Nanobody design against human IgGFc-binding protein (FCGBP)

Target FCGBP sequence: AECQAWGDPHYVTLDGHRFNFQGTCEYLLSAPCHGPPLGAENFTVTVANEHRGSQAVSYTRSVTLQIYNHSLTLSARWPRKLQVDGVFVTLPFQLDSLLHAHLSGADVVVTTTSGLSLAFDGDSFVRLRVPAAYAGSLCGLCGNYNQDPADDLKAVGGKPAGWQVGGAQGCGECVSKPCPSPCT

Starting nanobody, numbered sequentially like the target: EVQLLESGGGEVQPGGSLRLSCAASGFTFDWYAIQWYRQAPGKQREWVSTITSGGDTYYAESVKGRFTISRDNAKNTLYLQMSSLRAEDTAVYYCARDFYEEEGYDYWGQGTLVTVKP

Predicted starting complex, target first:
Amino acid sequence: AECQAWGDPHYVTLDGHRFNFQGTCEYLLSAPCHGPPLGAENFTVTVANEHRGSQAVSYTRSVTLQIYNHSLTLSARWPRKLQVDGVFVTLPFQLDSLLHAHLSGADVVVTTTSGLSLAFDGDSFVRLRVPAAYAGSLCGLCGNYNQDPADDLKAVGGKPAGWQVGGAQGCGECVSKPCPSPCT
Amino acid sequence: EVQLLESGGGEVQPGGSLRLSCAASGFTFDWYAIQWYRQAPGKQREWVSTITSGGDTYYAESVKGRFTISRDNAKNTLYLQMSSLRAEDTAVYYCARDFYEEEGYDYWGQGTLVTVKP
């Protein structure tokens, strides 16, 4: 299944739940929050969002995959580039037999041996593909991966901001001015 | 790449009306919030209005009730209907997708001049 974030931003979870969310902090997109299923690799995918002129909406500034004790970051600040552990690498990139990354049009695409695929177009469009082996084990903005879209935000009481993993409380999100209603 | 082309500017009398257009290309128009800014001579560029991808609209207090932002996603076009124009509305009007305030690149148009005669 595939989770997507695009534009200002719209989300579709691994279970097909659609919502909008205008936070500007760092958020958990997906991880096996109680550990991965037996034989599956642990991972964490986070996004950092930002305003880009208008205070009414945000956009995905960057996405980071942590896997195999490495951190791989894709960013709108440097389209078509990849940082691994804070250092720019040459694309195409190969990390042993564990993962590779390459360009596909505007996208940088990271594919792992564990079957994860992460793509970012250098602007706002994130796609995360997760193998079925992780079904039922995931949490974050991408939902719990149980084929039921209705429960994907229940762990945070229906409030996507509950998945914040970085930044100060209220990271530009409606702290000092009226905000549009999130995800109505 | 991303291009924004404004049109519809001109001279009007106080109390008059104009409709500005912005033709967009090079990106998926209906994914993004689009904005109008303006810059009067000798002043900094100021935000005028925003319309989100979902159609929610926002206005600066100085134009609220007089200006209407809209979009036609089928034509990749943004509009600004201006009415009850005043001399202080005289400015070059810019259509903008988002921009980075620090060292980021901007997605701005070339601007269209609106002059409201005294």

All structures and outcomes here are computed predictions, not experimental measurements.

The first candidate makes the changes Q35R, F99W and E103S in the nanobody, and underperforms the start by a wide margin in silico. Originally, Q35 in CDR1 hydrogen-bonds to the backbone of target S54, while F99 in CDR3 pairs backbones with target R52. The variant cannot be placed reliably, so no single change can be blamed. The start remains the incumbent.

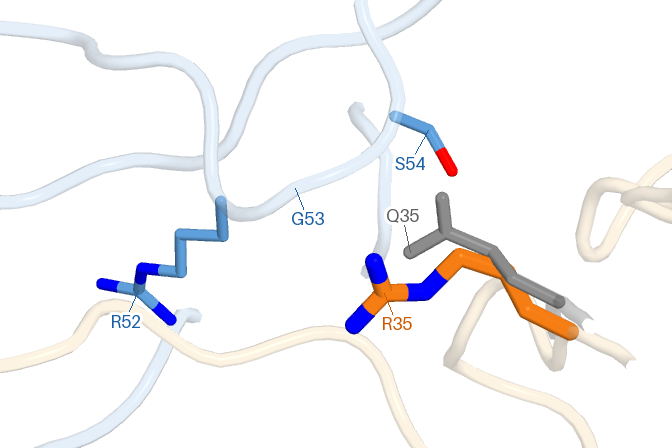
Q35R near target R52, G53 and S54, with the old side chain gray, the new one orange and target residues blue. Here and below, any dashes link polar atoms that lie close in one sampled model; the text goes by what most predictions agree on, which may be fewer bonds.

R97Q and D98M together are expected to hurt badly. They remove the CDR3 charges that form salt bridges from R97 to target D123 and from D98 to target R52. That loss is a plausible cause, though the new pose is too uncertain to interpret.

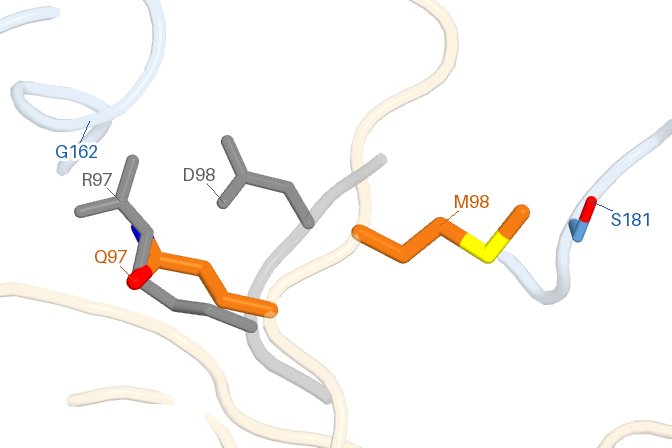
R97Q and D98M with target G162 and S181, the old binder laid onto the new pose.

Pairing Q35N with G54E outperforms the incumbent in silico, and both are kept. The shorter N35 only grazes target S54, but E54 in CDR2 lies against target H10 and hydrogen-bonds to it and to N20, where glycine had no stable contact. The added polar contacts may outweigh the lost one.

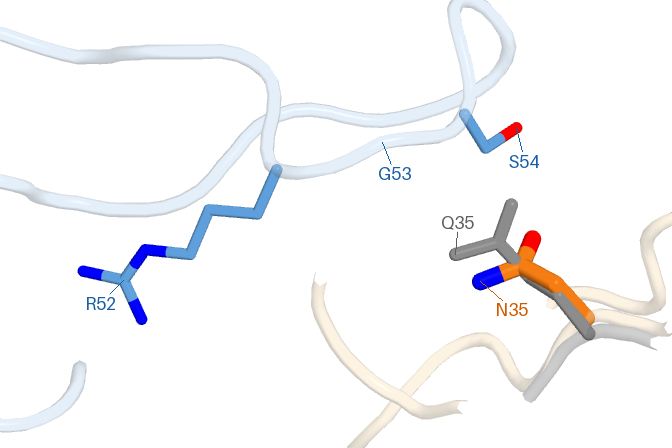
Q35N beside target R52, G53 and S54.

Y100E is expected to hurt and is dropped. In CDR3, glutamate trades packing against target R77 for a salt bridge with it, but also approaches the like charge of target E50. Repulsion may explain the result, along with lost hydrogen bonds from binder T50 and F99 to target S54 and R52.

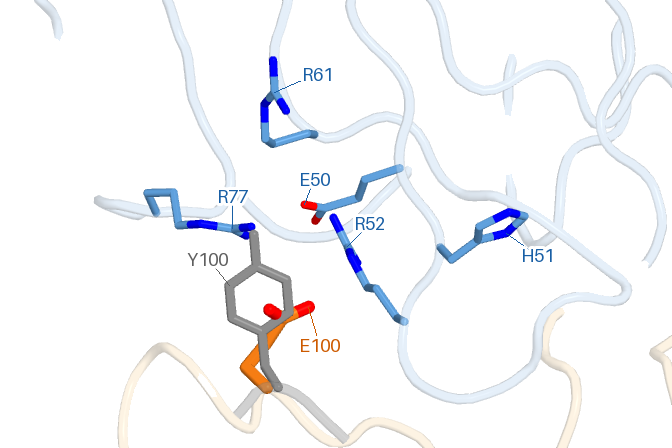
Y100E among target E50, R52 and R77.

A candidate with N35H, E54G and E103S underperforms in silico. H35 rests against target S54, but G54 gives up the bonds to target H10 and N20, and S103 loses the salt bridge that the incumbent's E103 makes with target R77. The losses probably exceed the gain, and the incumbent stands.

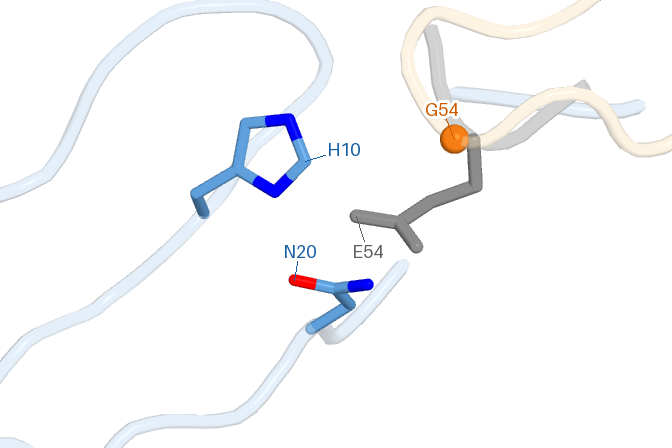
E54G beside target H10 and N20.

T28R, Y100R and E103Y are expected to help slightly, and all carry forward. Position 100 leaves target R77 to form a salt bridge with target D123, lying against R52 despite their shared charge. Y103 exchanges a salt bridge for packing on target E50, A76 and R77 and a hydrogen bond to E50. Position 28 has no lasting contact either way, so the CDR3 changes are the likelier contributors.

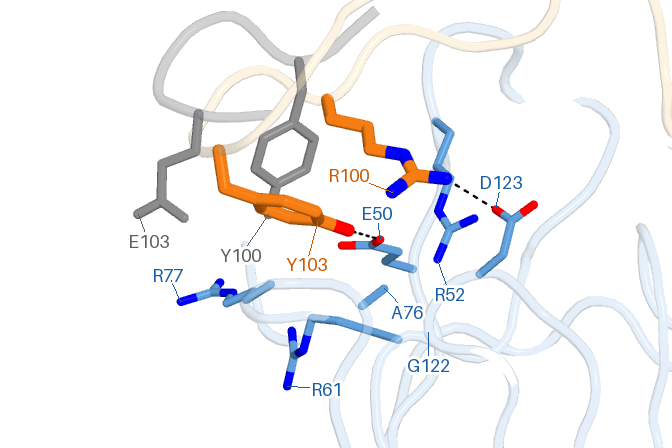
Y100R and E103Y with target E50, R52, A76, R77 and D123.

With Y32I, A33Y and R100N, the design underperforms severely in silico and has no dependable pose. In the incumbent, Y32 hydrogen-bonds to target D123 and S124, while A33 sits against target V57 and bonds through its backbone to D8 and Y59. Isoleucine lacks the hydroxyl, tyrosine may crowd the alanine site, and asparagine cannot keep the salt bridge to target D123; any of these could matter.

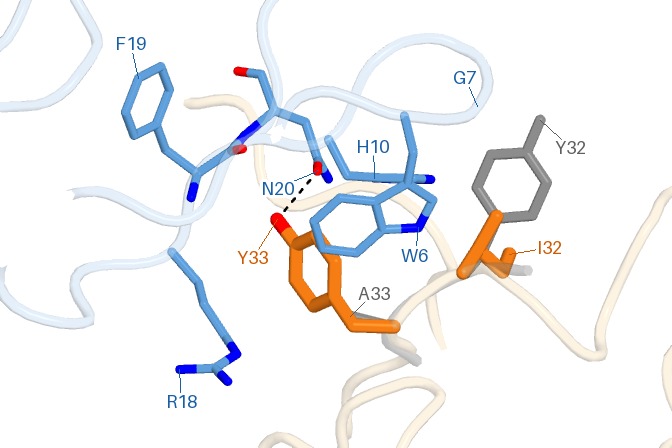
Y32I and A33Y with target W6, H10 and N20, the old binder laid onto the new pose.

Combining W31F, A33L, D98E and Y103E is expected to hurt greatly. The changes alter the tryptophan lying on target W6 and F125, the aspartate paired with target R52 and the tyrosine bonded to target E50. No trustworthy pose emerges. Binder position 33 is again enlarged, which suggests limited room without establishing it.

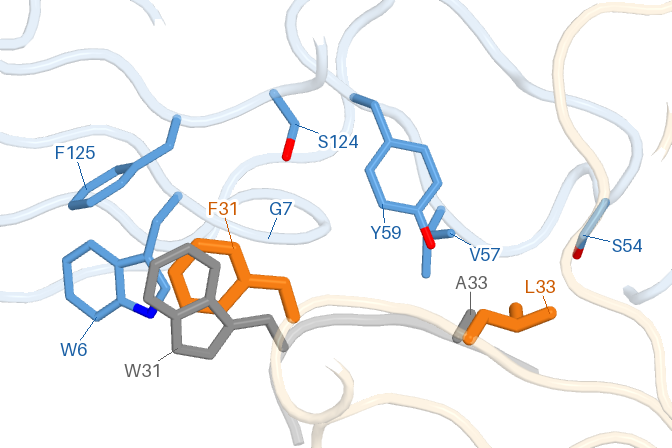
W31F and A33L near target W6, V57, Y59 and F125.

The candidate carrying D56K, F99L, E102Y, Y105E and D106K slightly outperforms the incumbent in silico and replaces it. L99 keeps the backbone bond to target R52 and adds packing on G53. Where E102 only brushed target R77, Y102 covers E50, A76 and R77 and hydrogen-bonds to E50. Binder Y103 loses its own E50 bond and R77 packing, so this is partly a handover between tyrosines, perhaps explaining the small gain. The other changed positions make no steady contact.

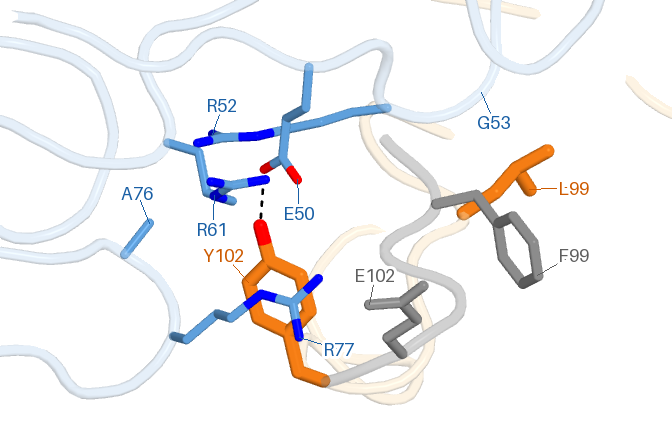
E102Y and F99L with target E50, R52, G53 and R77, the old binder laid onto the new pose.

G104D alone is expected to make little difference and is not adopted. Neither residue at this CDR3 position engages the target. Packing appears elsewhere, including binder Y32 on target G7 and binder Y103 on target P79, without a net benefit.

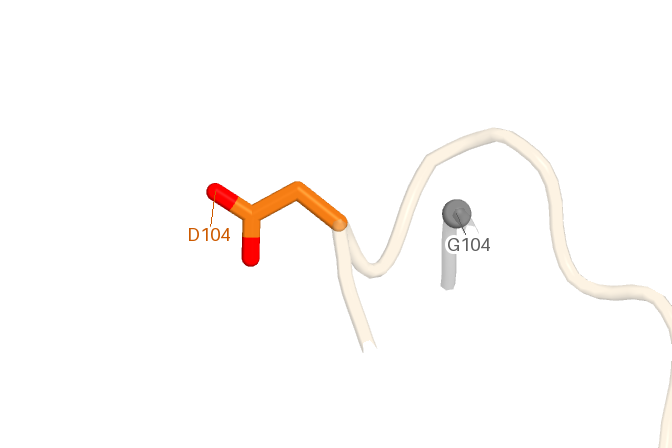
G104D, with no target residue close enough to draw.

Together, F27Y, G104D and E105T slightly outperform the incumbent in silico and are retained. None of these positions contacts the target consistently, before or after. Elsewhere, binder Y32 and A33 gain packing on target G7 and D8, and binder Y37 bonds to the backbone of target S54. The effect may be indirect; the contacts do not identify its source.

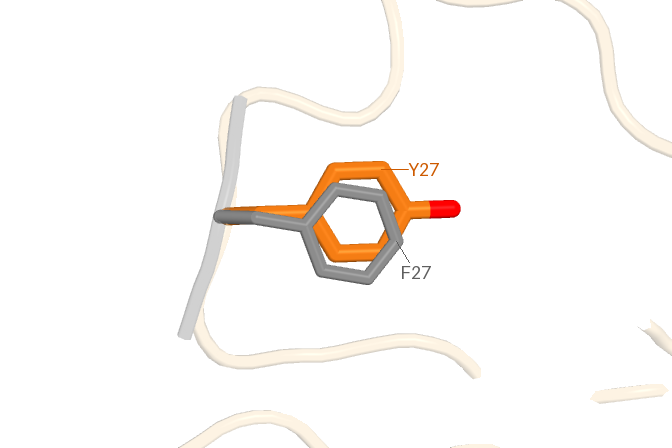
F27Y, with no target residue close enough to draw.

W31V with E54Y is expected to hurt. Valine still touches target W6 but loses tryptophan's packing on F125 and backbone bond to D8, suggesting that it is too small to span this aromatic patch. Y54 packs on target N20 and bonds to Q22, but gives up glutamate's H10 packing and N20 bond. Either change could be responsible, and neither is kept.

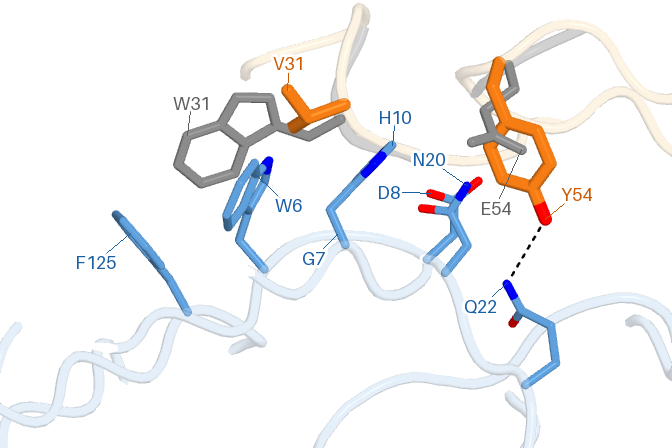
W31V and E54Y with target W6, D8, H10, N20, Q22 and F125.

The pair Y27F and N35L outperforms in silico and gives a new incumbent. Position 27 returns to phenylalanine, still without steady contact. L35 packs against target G53 and S54, whereas asparagine hardly reached S54. A nonpolar side chain fitting against this loop is the likelier explanation, even though some contacts disappear, including the bond from binder Y37.

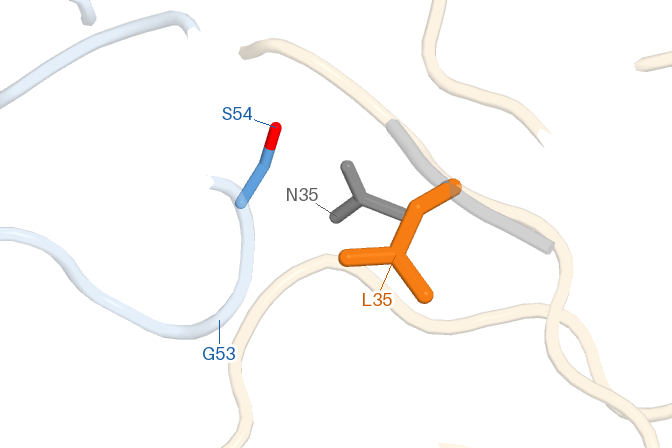
N35L beside target G53 and S54.

Y32H and Y58V are expected to hurt and are set aside. H32 retains packing on target Y59 but loses the packing on S124 and the hydrogen bonds to D123 and S124. In CDR2, V58 scarcely reaches target A56, on which tyrosine rested. Both replacements appear too short for these contacts.

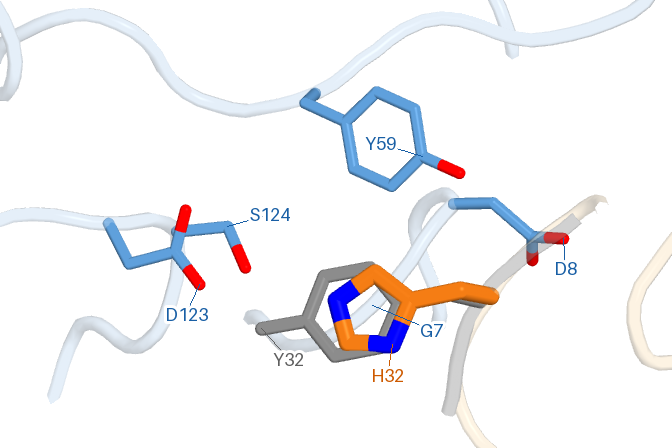
Y32H near target Y59, D123 and S124.

A candidate with R28K, L35M and K56R underperforms in silico, leaving the incumbent in place. Position 28 stays out of contact, M35 touches target G53 and S54 as leucine does, and R56 gains a bond to the backbone of target S176. These contacts do not explain the decline.

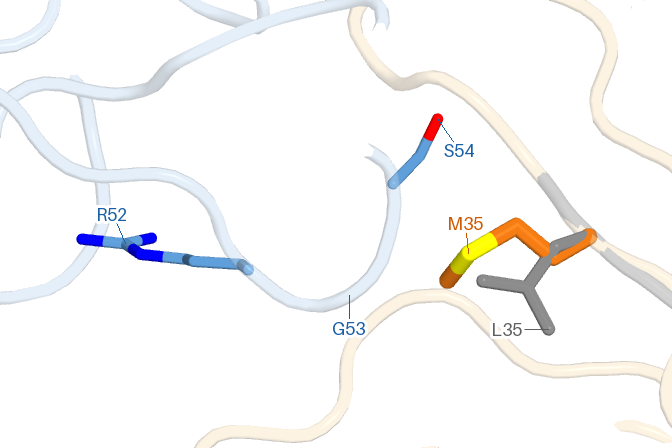
L35M with target R52, G53 and S54, the old binder laid onto the new pose.

R100E is expected to hurt and is rejected. Glutamate still lies against target R52, but loses the salt bridge to D123 and sits near E50. It has now underperformed both tyrosine and arginine as a single change, consistent with repulsion from target E50 despite the nearby arginines.

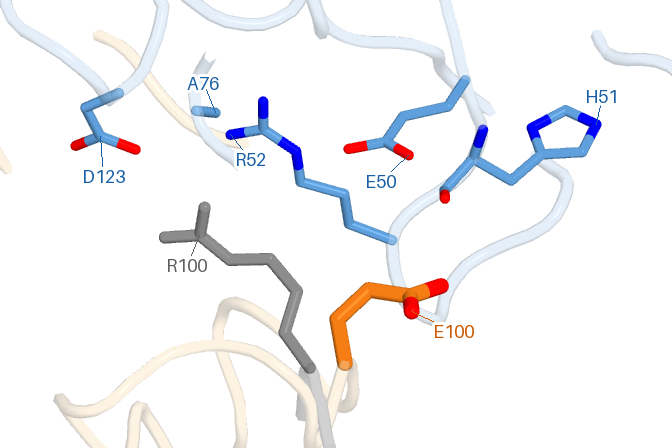
R100E among target E50, R52 and D123.

The best design is the incumbent established by Y27F and N35L, which far outperforms the start in silico and has a confidently predicted interface. It carries T28R, Q35L, G54E, D56K, F99L, Y100R, E102Y, E103Y, G104D, Y105T and D106K.

Final sequence: EVQLLESGGGEVQPGGSLRLSCAASGFRFDWYAILWYRQAPGKQREWVSTITSEGKTYYAESVKGRFTISRDNAKNTLYLQMSSLRAEDTAVYYCARDLREYYDTKYWGQGTLVTVKP

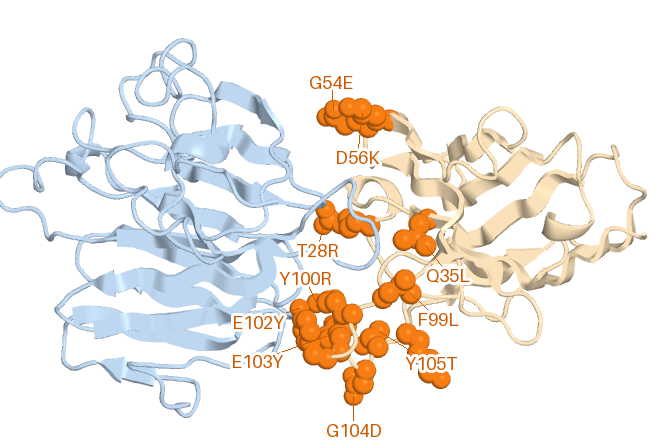
The final complex, with the target pale blue, the binder pale orange and side chains that differ from the start as orange spheres.

The predictions favor a CDR1 with a large aromatic at 31 across target W6 and F125, tyrosine at 32 reaching target D123 and S124, alanine at 33 beside target V57, and leucine at 35 against target G53 and S54. In CDR2, they favor glutamate at 54 facing target H10 and N20, and tyrosine at 58 on target A56. Binder T50, T52 and S53 also carry contacts, though alternatives are untested.

In CDR3, the favored arrangement places R97 and R100 in salt bridges with target D123, D98 and the backbone of L99 against target R52, and a tyrosine at 102 over target E50 and R77. The clearest thing to avoid is glutamate at 100. Shrinking binder residues 31, 32 or 58, enlarging 33, or neutralizing 97 and 98 also looks unfavorable, although these warnings, like most of the preferences, rest on changes made in combination.